# Minibinder design against an archease domain-containing protein

The target was an archease domain-containing protein from unclassified Chloroflexota.

Target sequence: MWRKRERYWHRLKRFEEIPHTADWSFRAFGRDLRELFANAAFAMFALEGAVPSESEIARDVEVDGIDYESLLVNWLSELLYMQESNRETYHRFEIESLSPNALQAQVFGAPNGKIEKIIKAATYHNLKIEQTPEGWEAVVVVDV

Starting binder sequence: MRLIAELTDEKNKVKIEIYEDDGDYEIVFLDEDGDEIGKFDNDDDDEDIDEFLEELKQYSEIPYNFAKAFLEYNR

Predicted complex (target, then binder):
């Protein structure tokens, strides 16, 4: 009796939560804070499911903050603004400098031919950057 | 391989974990109890991955969108 895939999907449907406006979240990881910030940006754009075109465009990004948490939100928010303004999606992120108060990066992407805009904003809701034995992690809640 | 990102669809109780090391990747789909419901890596047949993702889309678009974008970026 082979129904492994059907059993998995049936099981997923048996545990429904009370319907509400969905907040989405992701957790990003890095060996250091630069990698954490790059992987957070990667995760956010991957959430939107955008398929980049064949061309690659580089953009310089500079943001300020008052601590790493505010800097992370400002980083992600600037990228969402750039996505909408330039009609682009980004998939590679190189952090050039990072302190609690400032970030400089180069990001790489392409004109967006298939994006369905899903994420409206990165939020401070339950935002936490934590050091772990393996490096760093952050949970980010996004407004969709 | 190192875990680089995870996503939780709390409405549909599905979680995605993405592991990556030097161009090798592994994507793991988990239920609310942490049990594996699907897993793929660089060596898996694209047709099998696509079939699973189409079935996943019927239940949750969040894990589907995440997995699809990662696979297309890393093909």
């Amino acid at each position: 009796m082979w129904r492994k895939r059907e059993r998995y999907w049936h099981r997923l449907k048996r545990f429904e939560e009370i319907p509400h406006t969905a907040d989405w979240s992701f957790r990003a990881f890095g060996r250091d804070l630069r990698e954490l910030f790059a992987n957070a940006a990667f995760a956010m754009f991957a959430l939107e499911g955008a398929v980049p075109s064949e061309s690659e465009i580089a953009r310089d990004v500079e943001v300020d903050g008052i601590d790493y948490e505010s800097l992370l939100v400002n980083w992600l928010s600037e990228l969402l603004y750039m996505q909408e303004s330039n009609r682009e999606t980004y998939h590679r992120f190189e952090i050039e400098s990072l302190s609690p108060n400032a970030l400089q990066a180069q990001v790489f992407g392409a004109p967006n031919g298939k994006i369905e805009k899903i994420i409206k904003a990165a939020t401070y809701h339950n935002l936490k950057i934590e050091q772990t034995p393996e490096g760093w992690e952050a949970v980010v809640v996004v407004d969709v | 391989m190192r875990l680089i990102a995870e996503l939780t669809d709390e409405k549909n109780k599905v979680k995605i974990e993405i592991y990556e090391d030097d161009g090798d990747y592994e994507i793991v789909f988990l239920d609310e109890d942490g049990d594996e419901i699907g897993k793929f890596d660089n060596d898996d047949d694209d047709e099998d991955i696509d079939e699973f993702l189409e079935e996943l889309k019927q239940y949750s678009e969040i894990p589907y969108n995440f997995a699809k974008a990662f696979l297309e970026y890393n093909r």

All structures were computer models, and every effect on binding was predicted from them rather than measured.

1. The first swap was N to R at position 65, in helix 2 of a binder that could not yet be placed reliably on the target. Predicted binding was improved. R65 lay against target E116, where opposite charges may have helped settle the helix. This design became the parent, the best so far and the base for further swaps.

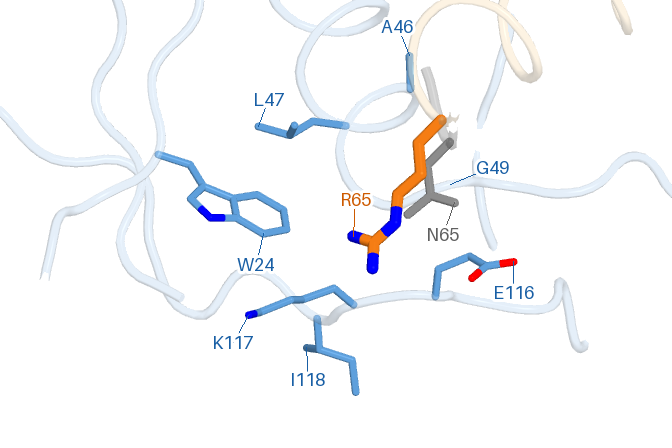
N to R at position 65, with the old side chain gray, the new one orange and target residues, including L47 and E116, blue. Each close-up shows one of several predicted models, with close polar atoms joined by dashes; the text counts only contacts that most of the models share.

2. A to L at position 5 changed a strand 1 residue that only grazed target R27, A28, F29 and A43. The design was a far better predicted binder and became the parent. L5 nestled against target A28, N39, F42 and A43, probably filling a largely nonpolar hollow that alanine left open.

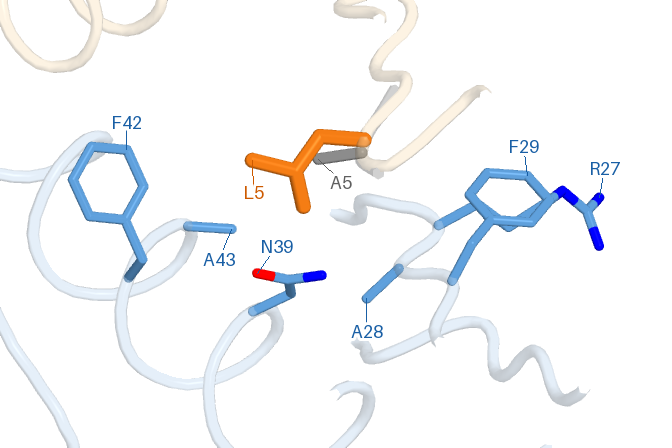
A to L at position 5, with target A28, N39, F42 and A43.

3. L to R at position 5 replaced that same leucine beside target A28, N39, F42 and A43. It was predicted to be very harmful. The binder no longer had a dependable placement, suggesting that the hollow could not accommodate a long, charged side chain.

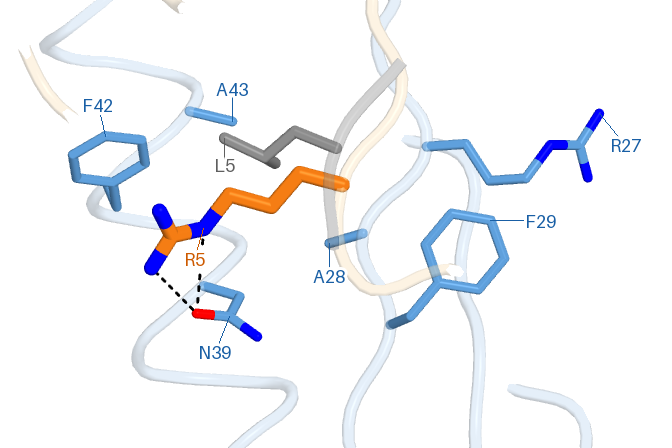
L to R at position 5, with target A28, N39, F42 and A43.

4. K to E at position 11 came with E to M at position 72. Binder K11, in a loop, had brushed target K13, and E72 in helix 2 had rested on target P52. The pair was expected to help and was kept. E11 met target H20, M72 covered target A50, V51 and P52, and binder Y73 gained a hydrogen bond to the V51 backbone. Methionine plausibly suited this nonpolar loop, but neither swap was tested alone.

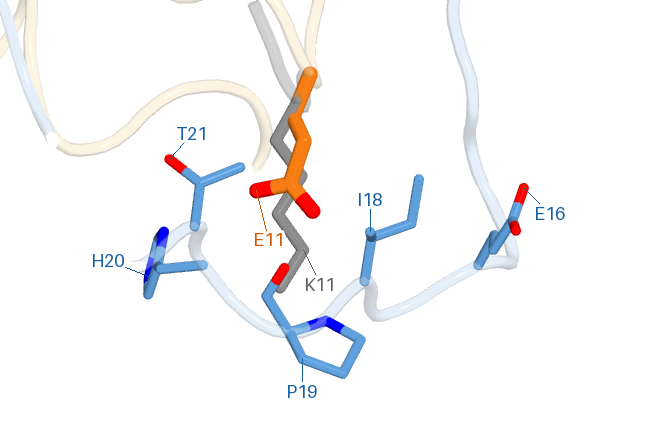
K to E at position 11, with target I18, P19 and H20.

5. E to Q at position 6 was paired with I to K at position 49. Binder E6 had formed backbone hydrogen bonding and a salt bridge with target R27 and leaned on target F29; I49 had no lasting contact. Predicted binding was reduced. Q6 still hydrogen-bonded to R27 but lost the salt bridge and packing, a possible cause that could not be separated from the other swap.

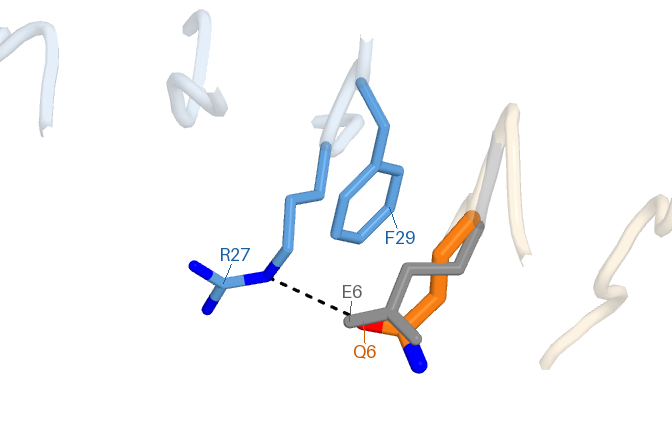
E to Q at position 6, with target R27 and F29.

6. Strand 1 received R to M at position 2 and L to F at position 7. R2 had sat against like-charged target R31 and formed a salt bridge with target E35, while L7 touched target F26. The combination was predicted to be neutral, so the parent stayed. M2 reached target G30, R31 and E134, and F7 added target S25. Binder L5 left its hollow, perhaps cancelling these gains.

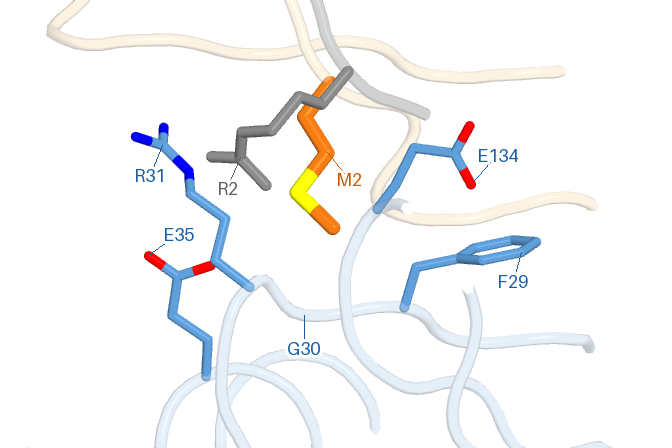
R to M at position 2, with target R31, E35 and E134.

7. F to W at position 40 and A to N at position 69 altered residues that touched target W2 and A46, respectively. This was a much poorer predicted binder. W40 lost its contact, N69 hydrogen-bonded to the backbone of target A50, and the binder shifted, loosening its hold on target Y8. Either larger side chain could have caused the movement.

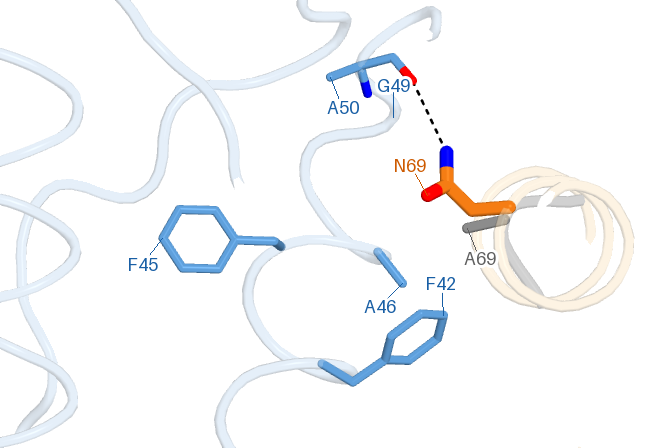
A to N at position 69, with target F42, A46 and A50.

8. Helix 2 received F to N at position 66 and F to M at position 70. F66 had pressed against target F26, A43, A46 and L47, and F70 against target F42. Predicted binding was sharply reduced, and no reliable arrangement remained. A polar amide on this hydrophobic patch was a likely problem, though losing the ring at position 70 may have contributed.

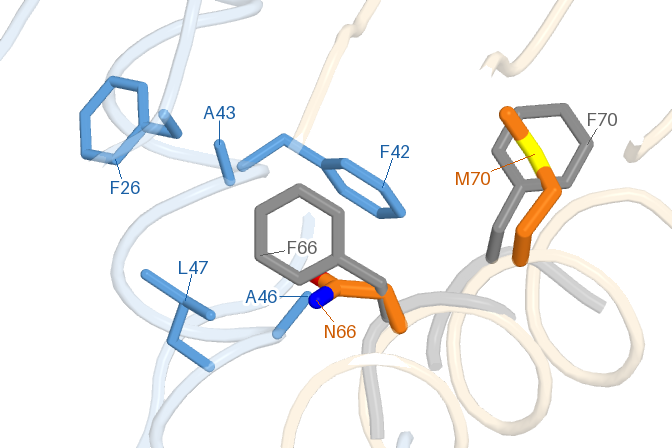
F to N at position 66 and F to M at position 70, with target F26, F42 and L47.

9. E to A at position 6 trimmed the side chain lying across target R27 and F29. The swap was expected to hurt. Backbone pairing with R27 survived, but the salt bridge and packing did not, implying that the side chain added something of its own.

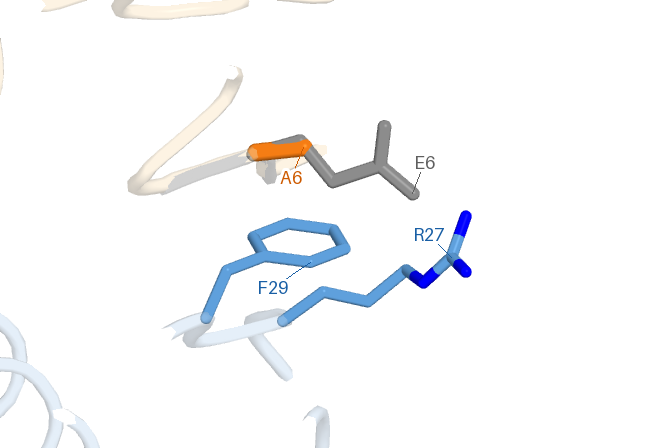
E to A at position 6, with target R27 and F29.

10. R to E at position 2 was combined with E to M at position 55. Binder R2 had contacted target R31 and E35, and E55 in helix 1 had hydrogen-bonded to target W9. The pair was predicted to be strongly deleterious. The binder moved, E2 only skimmed target R31 and E134, and M55 lost touch with W9. Either loss might have mattered.

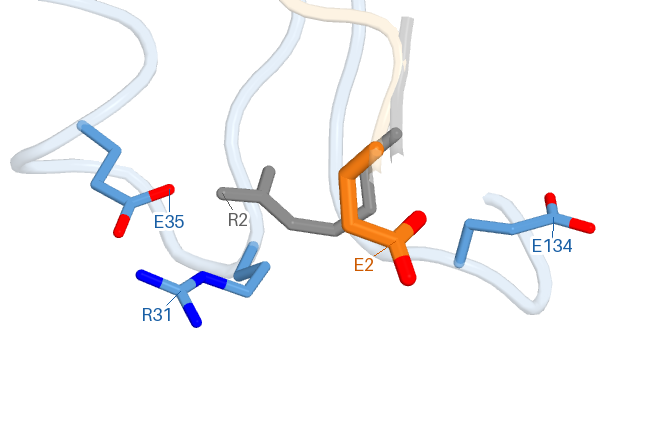
R to E at position 2, with target R31, E35 and E134.

11. R to E at position 2 was then made alone, again replacing the partner of target R31 and E35. Predicted binding was greatly reduced, even though E2 formed a salt bridge with R31. Repulsion from target E35 and E134 was one possible reason. Farther away, binder M72 and Y73 also lost contact with target A50.

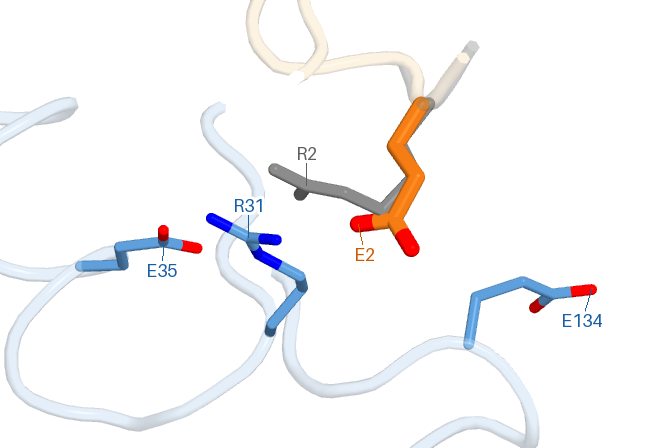
R to E at position 2 as a single swap, with target R31, E35 and E134.

12. F to Y at position 66 added a hydroxyl to the ring seated on target F26, A43, A46 and L47. It was predicted to be very harmful. Y66 hydrogen-bonded to the backbone of A43 but left F26, suggesting that one new bond did not repay the cost of a polar group in this patch.

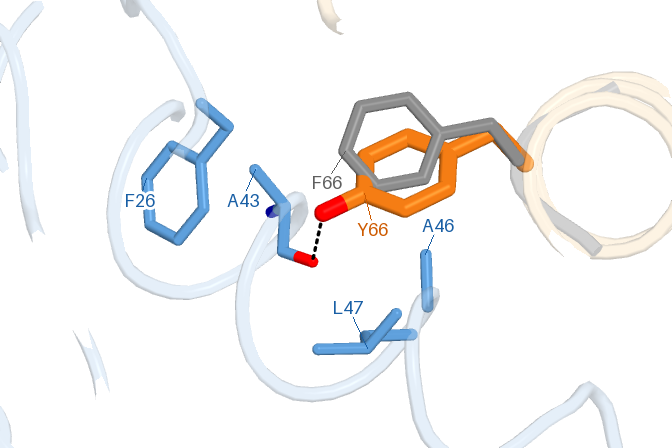
F to Y at position 66, with target F26, A43, A46 and L47.

13. This design combined E to N at position 6, E to L at position 11, E to Y at position 51 and N to W at position 74. E6 had engaged target R27 and F29, and E11 target H20; the other two made only glancing contacts. It was a far poorer predicted binder. Y51 settled on target W2 and W74 on target N39 and F42, but losing the R27 salt bridge and the F29 and H20 contacts may have outweighed this.

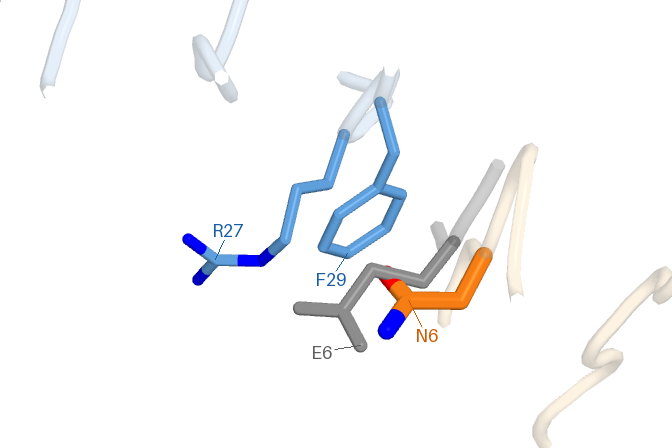
E to N at position 6, with target R27 and F29.

14. The swaps were E to D at position 6, L to F at position 7, I to M at position 49 and E to D at position 61. Only E6 and L7 had held steady contacts, on target F26, R27 and F29. The set was expected to hurt badly. D6 kept its packing without the salt bridge, F7 added target S25, and binder L5 left its hollow. Design 6 had tolerated that same displacement, so it was at best a partial explanation.

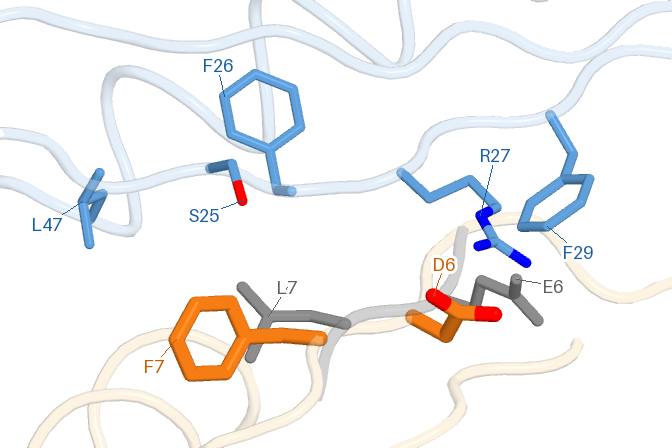
E to D at position 6 and L to F at position 7, with target S25, F26, R27 and F29.

15. T to V at position 8, K to G at position 13, V to K at position 28 and F to L at position 66 came together. Only F66 had consistently touched the target, at F26, A43, A46 and L47. The set was predicted to be beneficial and entered the parent. L66 touched just A43, G13 grazed target L12, and binder R65 gained target L47. Leucine kept the site nonpolar, but the contacts did not clearly explain the gain or single out a swap.

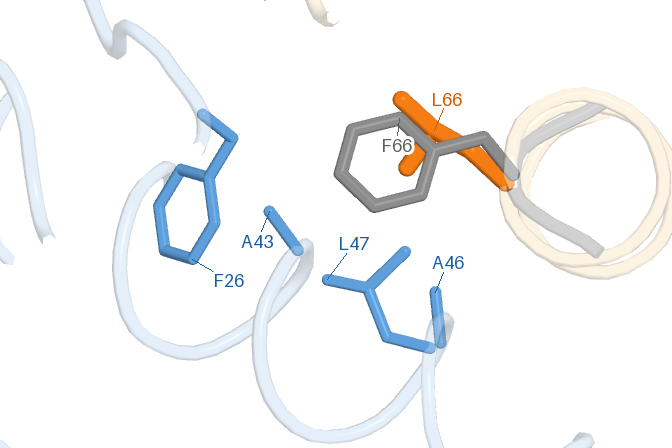
F to L at position 66, with target F26, A43, A46 and L47.

16. R to Q at position 2 accompanied L to P at position 56. In this parent, R2 touched target R31 and hydrogen-bonded to the backbone of target E134, while L56 lay on target W9. Predicted binding was much reduced. Q2 kept only R31, and P56 lost W9. Proline may have disrupted helix 1, though its effect was not isolated.

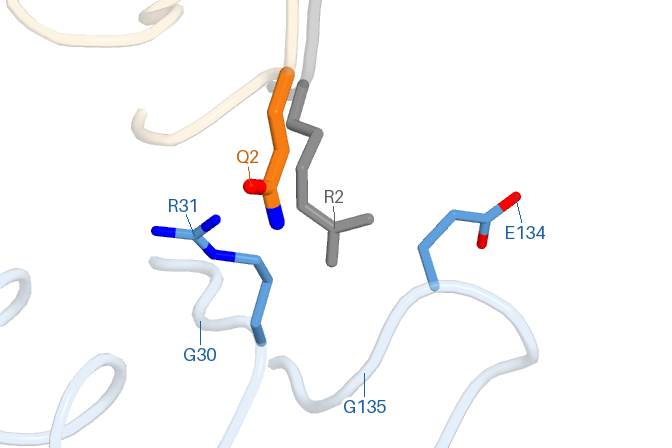
R to Q at position 2, with target R31 and E134.

17. E to Y at position 6 was made with D to S at position 35. E6 had engaged target R27 and F29, while D35 scarcely reached target R11. Predicted binding was essentially unchanged, and the parent stayed. S35 had no lasting contact. Y6 kept the backbone pairing and lay against both R27 and F29, so aromatic packing may have made up for the salt bridge.

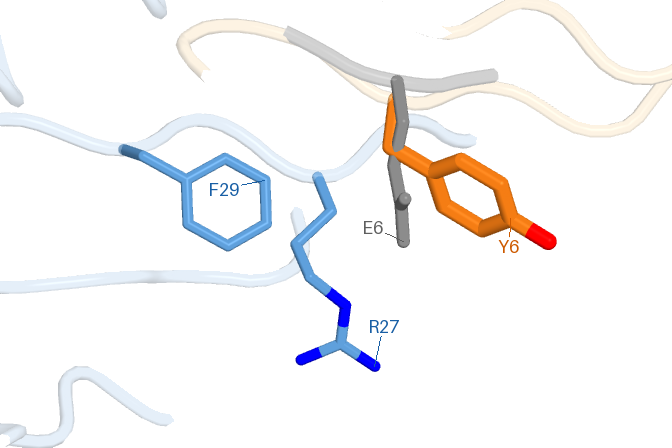
E to Y at position 6, with target R27 and F29.

18. Y to N at position 59 replaced a helix 1 ring resting on target W9. The swap was predicted to be harmless, but offered no gain and was not kept. N59 still touched W9, suggesting that the ring was dispensable.

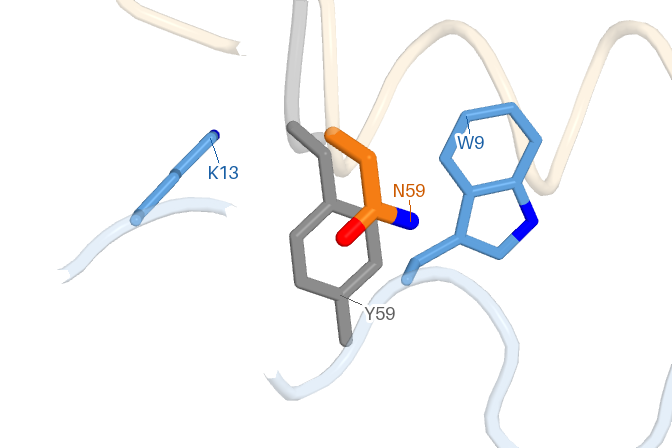
Y to N at position 59, with target W9 and K13.

Design 15 was the best overall and a far better predicted binder than the start, with a confidently modelled interface. It carried L5, V8, E11, G13, K28, R65, L66 and M72.

Final sequence: MRLILELVDEENGVKIEIYEDDGDYEIKFLDEDGDEIGKFDNDDDDEDIDEFLEELKQYSEIPYRLAKAFLMYNR

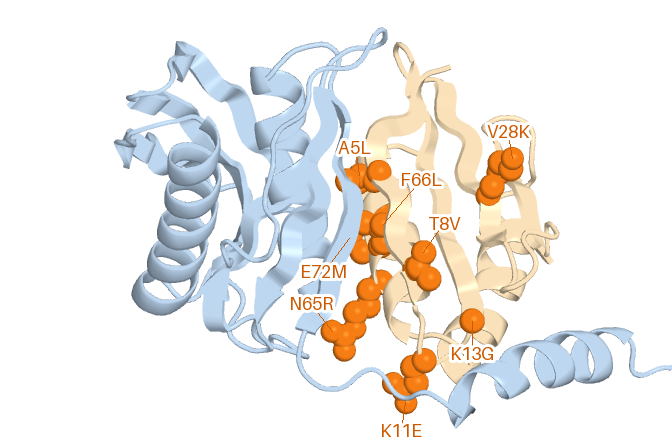
The final complex, with the target pale blue, the binder pale orange and side chains that differ from the start as orange spheres.

The predictions favored a binder strand paired with the backbone of target R27 and F29, with leucine at position 5 against target A28, N39 and A43. Position 6 did best with a side chain long enough to cover R27 and F29, either glutamate or apparently tyrosine. Position 2 accepted arginine or, in a paired swap, methionine.

On binder helix 2, they favored arginine at 65 near target E116 and nonpolar residues at 66, 69 and 70 facing target F42, A43 and A46. Methionine at 72, beside target A50 and P52, belonged to a helpful pair. Binder F52, E55 and L56 gathered around target W9.

The predictions argued against arginine at binder position 5, glutamate at 2, alanine at 6 and polar groups at 66, and less certainly against proline at 56. An added hydrogen bond or salt bridge was no guarantee of better predicted binding.